Student: The target is a blue (type 1) copper domain-containing protein from Candidatus Nitrosocosmicus sp. SS: MIVGPIQNANSQSADTIANHAVVDNRGITNKVSNNSSVIEGVTVRIVPGATLLTDTAYNPNPIKIMRGQTVLWLNEDSGFHTVTSGGVNDPNSGILFDSGLTGPTMLSSKGKTFSYQFNVPGEFPYYCILHPGMVGTVTVT

The starting binder is a nanobody: QVQLQESGGGLVQAGGSLRLSCAVSGIISDVKIYYWYRQAPGKQRELVAIILLNGRTDYADSAKGRFTISRDNTKNTVYLQMDNLKPEDTAVYYCNAYAEGGQYWGQGTQVTVSS

Where does it sit?

Tutor: Mostly on target loops, around the nonpolar V88, L101, I129, L130 and P132 and the acidic D98. Numbering is sequential along each chain. All structures and binding effects here are computed, and would need experiments to confirm them.

Student: The binder's R56, in CDR2, forms a salt bridge with target D98 and a hydrogen bond to the S93 backbone. Is R56S good or bad for binding?

Tutor: Very bad, by prediction. No reliable binding pose emerges, probably because serine has neither the charge nor the reach for those links. The starting design remains the current lead.

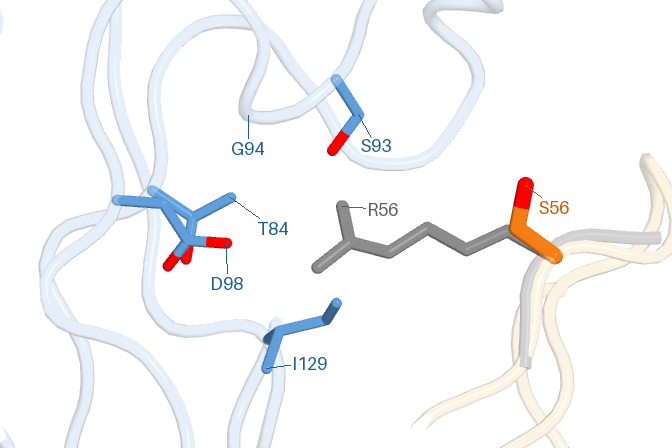
R56S near target S93 and D98, with the old side chain gray, the new one orange and target residues blue. In every panel, a dashed line is a polar contact in that particular model; some don't hold up in repeat predictions, and the text doesn't count them.

Student: N54, in CDR2, only grazes target D90 and P91. If N54Y were the only difference, would binding remain the same?

Tutor: No, it is predicted to increase. Tyrosine lies against target N89, D90 and P91 and hydrogen-bonds to the N89 backbone, while binder K32 gains a hydrogen bond to N89. The ring likely covers surface that asparagine leaves exposed. This candidate becomes the current lead.

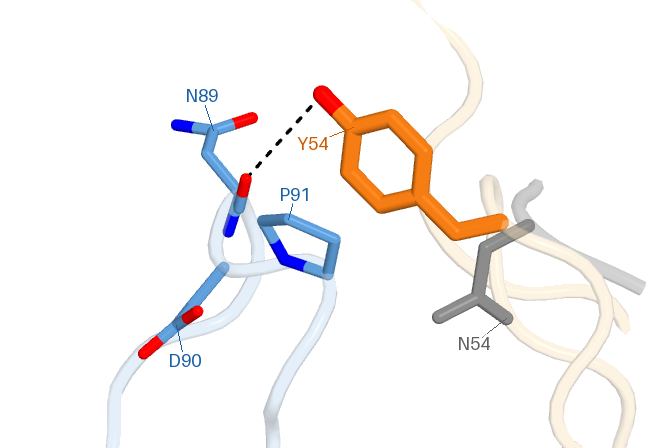
N54Y beside target N89, D90 and P91.

Student: With Y54 resting on that loop, before I put Y54D on the order sheet, does it hurt binding?

Tutor: Yes, predicted binding suffers badly, with no dependable pose. Aspartate gives up the ring's packing and may be repelled by target D90. Tyrosine stays.

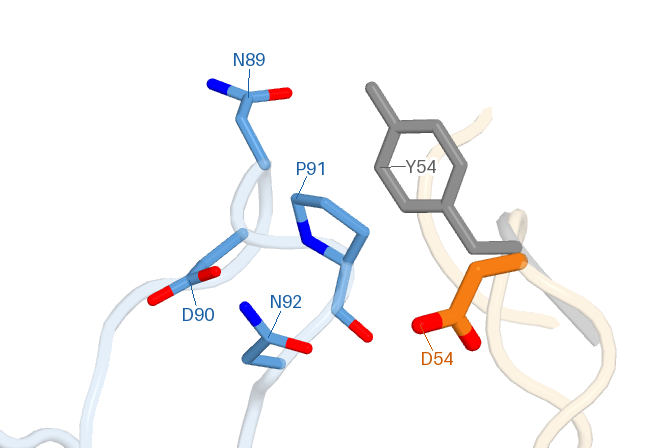
Y54D with target N89, D90 and P91.

Student: I33, in CDR1, contacts target V88. If we introduce I33L, should we expect improvement?

Tutor: No, expect a decline. Leucine only brushes target V88, I129 and P132. Binder Y35 gains a hydrogen bond to the target's L130 backbone, but binder K32 loses its bond to N89. Moving the side chain's branch seems to loosen the fit.

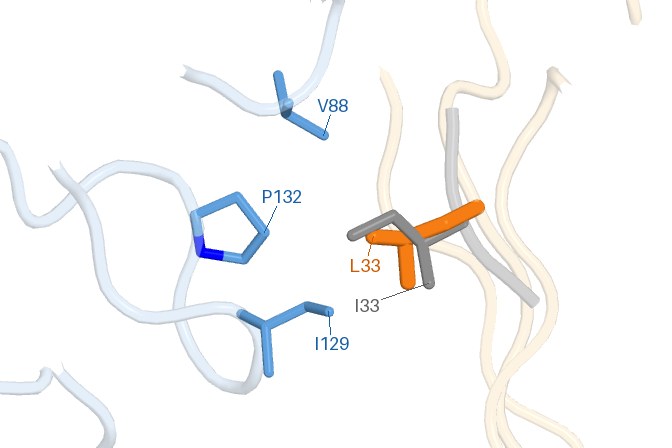
I33L among target V88, I129 and P132.

Student: Y35, in CDR1, hydrogen-bonds to the target's I129 backbone and leans on L130. Is binding preserved in the Y35D variant?

Tutor: No, it is predicted to fall sharply, and the binder's placement becomes uncertain. Aspartate is probably too short for that bond and too polar for this patch.

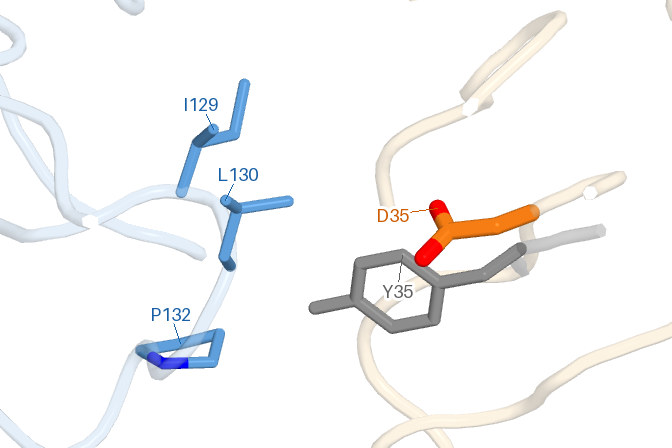
Y35D with target I129, L130 and P132.

Student: E100, in CDR3, has no consistent contact with the target. Characterise the binding outcome of E100D.

Tutor: Improved binding is predicted. Aspartate keeps the charge on a shorter side chain and makes no consistent contact either, so the contacts don't explain the gain. The current lead is now N54Y/E100D.

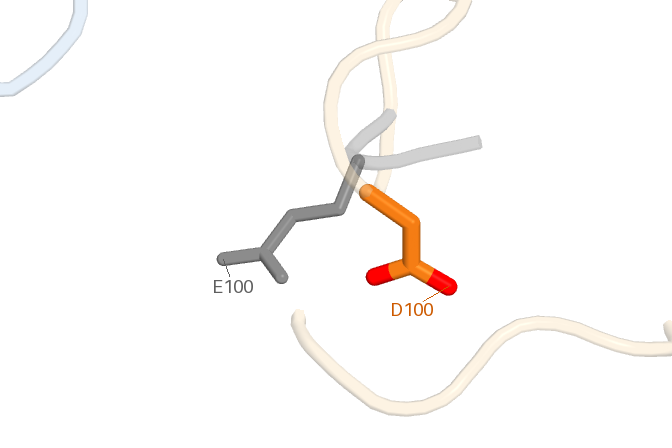
E100D, with no target residue close enough to draw.

Student: K32, in CDR1, touches target V88 and hydrogen-bonds to N89. Good or bad for binding: K32R?

Tutor: Neither, according to the prediction. Arginine makes the same contacts, suggesting that either long, positive side chain serves. The current lead keeps lysine.

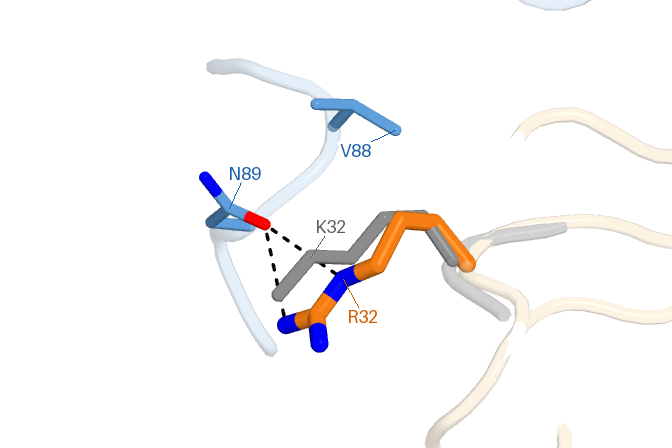
K32R beside target V88 and N89.

Student: In the current lead, Y54 lies against target N89, D90 and P91. With Y54I as the only difference, would binding remain the same?

Tutor: Yes, predicted binding is about the same. Isoleucine contacts only P91 of those three. Binder R56 picks up target I129, while binder Y98 loses target V88. Nonpolar contact with the proline may be much of what this position needs. The swap isn't kept.

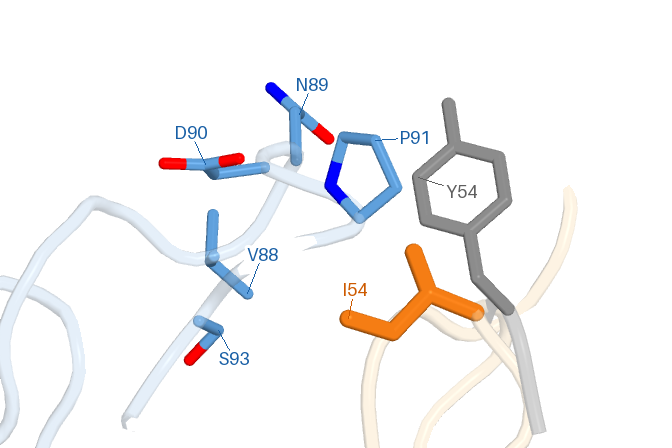
Y54I near target N89, D90 and P91.

Student: L52, in CDR2, sits against target I129. Before I order L52I, does it hurt binding?

Tutor: Yes, modelled binding suffers. Isoleucine still touches I129, and binder Y54 even regains its hydrogen bond to the target's N89 backbone, so the contacts don't account for the decline.

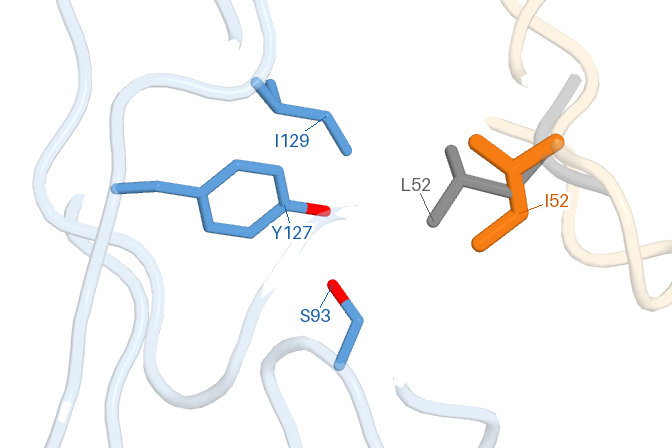
L52I with target S93, Y127 and I129.

Student: If we instead introduce L52Y at that contact with target I129, should the binder improve?

Tutor: No, expect a steep decline. No convincing pose is found. The space that accommodates leucine may be too tight for a rigid aromatic ring.

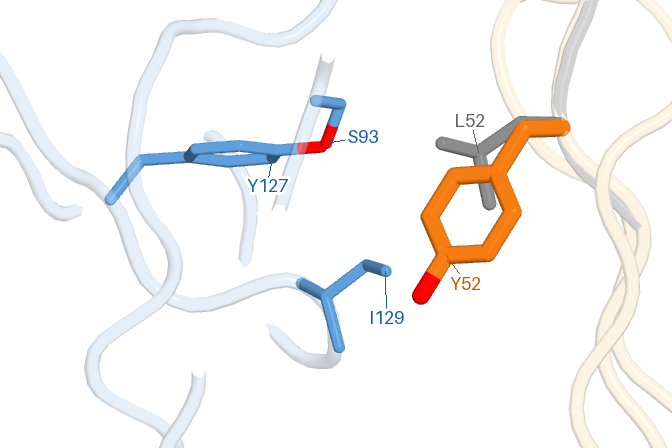
L52Y near target S93, Y127 and I129.

Student: Q103, in CDR3, hydrogen-bonds to the target's L130 backbone. Is binding preserved with Q103R?

Tutor: No, computed binding is greatly reduced, and the binder has no clear position. Arginine can donate hydrogen bonds too, but its extra length and charge probably fit poorly beside this largely nonpolar loop.

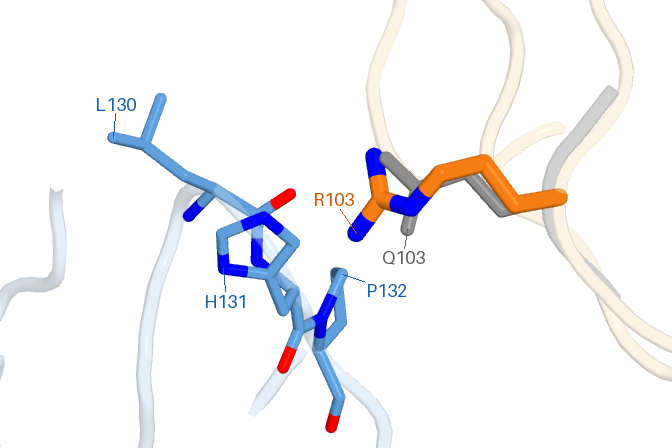
Q103R beside target L130, H131 and P132.

Student: Back to binder Y54, against target N89, D90 and P91. Characterise the outcome of Y54F.

Tutor: Essentially unchanged binding is predicted. Phenylalanine touches the same residues, which suggests that the hydroxyl is dispensable. The current lead keeps tyrosine.

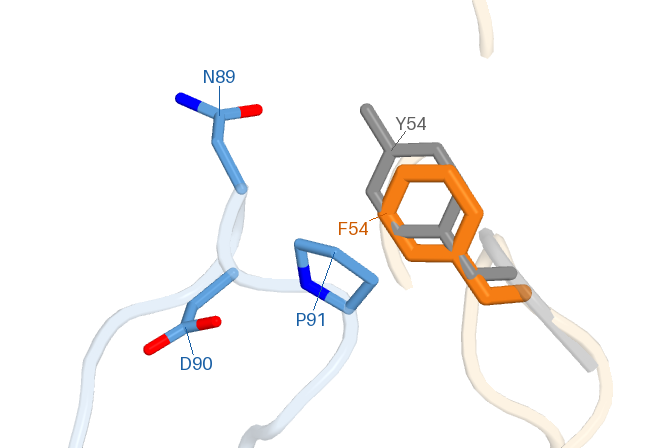
Y54F with target N89, D90 and P91.

Student: Binder I33 still rests on target V88. Is I33V good or bad for binding?

Tutor: Bad, in the prediction. Valine only skims target V88 and P132. It keeps isoleucine's branch point but is a carbon shorter. Taken with the leucine result, that suggests both length and shape matter.

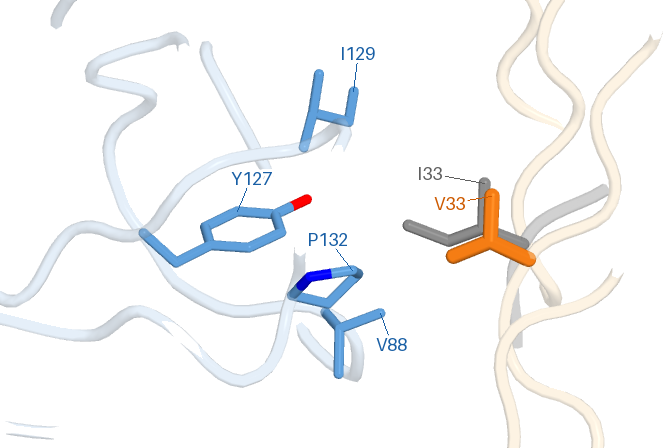
I33V among target V88, I129 and P132.

Student: Binder Y54 contacts target N89 through P91, now with E100D in place. If Y54D were the only difference from this lead, would binding remain the same?

Tutor: No, a large decrease is again predicted, without a trustworthy pose. E100D apparently cannot offset losing the ring and placing a negative charge near target D90.

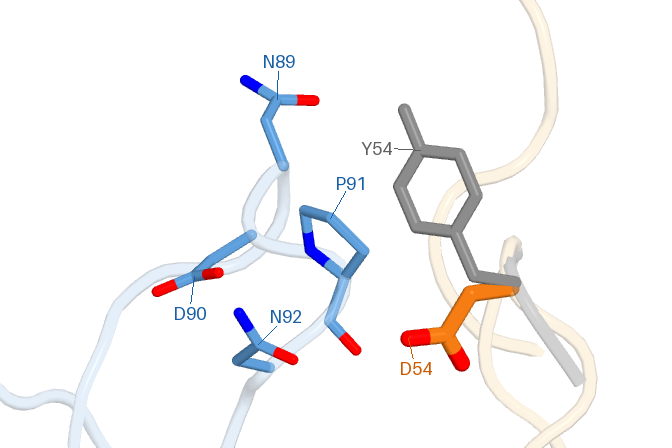
Y54D beside target N89, D90, P91 and N92.

Student: L52P replaces the binder's leucine against target I129. Before it goes on the order sheet, does it hurt binding?

Tutor: Yes, predicted binding suffers severely. Proline makes no lasting target contact. Binder K32 and R56 lose their hydrogen bonds to target N89 and S93 respectively, and binder Y54 loses target D90. Proline's constrained backbone may distort CDR2, spreading the damage.

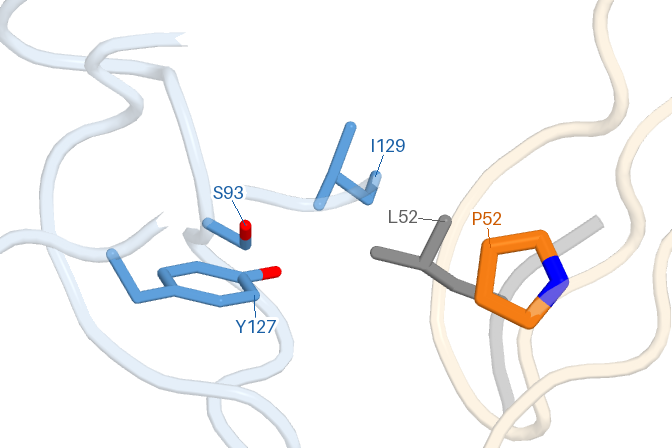
L52P with target S93, Y127 and I129.

Student: D58, in CDR2, touches target L101. If we introduce D58Y, should we expect improvement?

Tutor: Yes, improvement is expected. Tyrosine fits against target D98, L101 and I129 and hydrogen-bonds to D98. Binder R56 shifts its backbone bond from target S93 to G94, and binder I33 trades target V88 for P132. The ring likely suits the nonpolar surface, and removing a negative charge near D98 may also help. The swap joins the current lead.

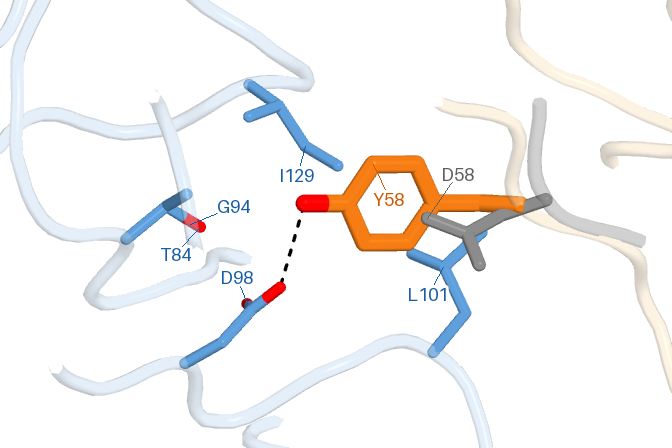
D58Y among target D98, L101 and I129.

Student: Binder Y35 still bonds to the target's I129 backbone and touches L130. Is binding preserved with Y35L?

Tutor: No, it is predicted to drop sharply, leaving no reliable pose. Leucine is nonpolar but cannot make that hydrogen bond. Since aspartate also fares badly, the position probably needs tyrosine's reach, ring or hydroxyl, though these swaps don't separate them.

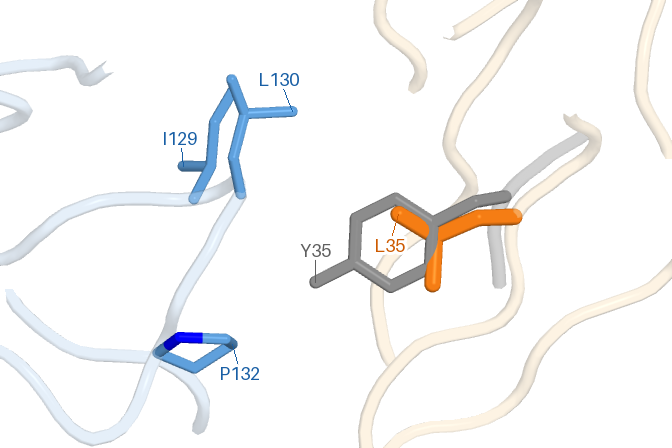
Y35L near target I129, L130 and P132.

Student: Which candidate is best overall?

Tutor: N54Y/D58Y/E100D, with a confidently modelled interface and far better predicted binding than the start: QVQLQESGGGLVQAGGSLRLSCAVSGIISDVKIYYWYRQAPGKQRELVAIILLYGRTYYADSAKGRFTISRDNTKNTVYLQMDNLKPEDTAVYYCNAYADGGQYWGQGTQVTVSS

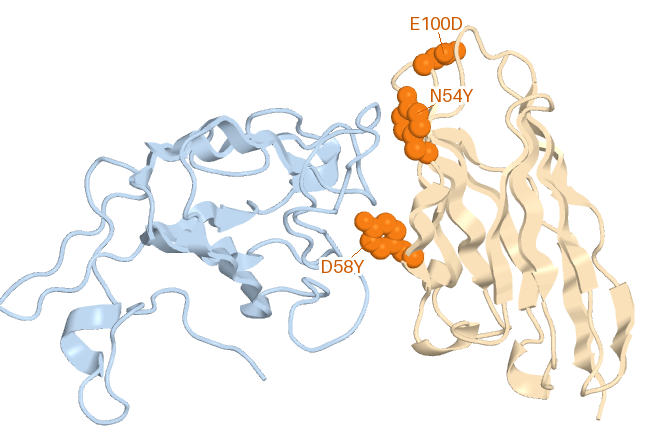
The final complex, with the target pale blue, the binder pale orange and side chains that differ from the start as orange spheres.

Student: So what does this target want from a binder?

Tutor: The predictions favor closely fitted nonpolar contact around target L101, I129, L130 and P132, supported by hydrogen bonds. On the binder, that means Y35 and Q103 to reach the target's backbone, isoleucine at 33 and leucine at 52 for shape, and R56 and Y58 to engage target D98. Position 54 does well with tyrosine, phenylalanine or isoleucine against target P91, and 32 accepts lysine or arginine. Aspartate is favored at 100, for reasons that remain unclear.

They argue against aspartate at 35 or 54, leucine at 35, serine at 56, arginine at 103, and tyrosine or proline at 52. Even conservative swaps at 33 and 52 weaken predicted binding.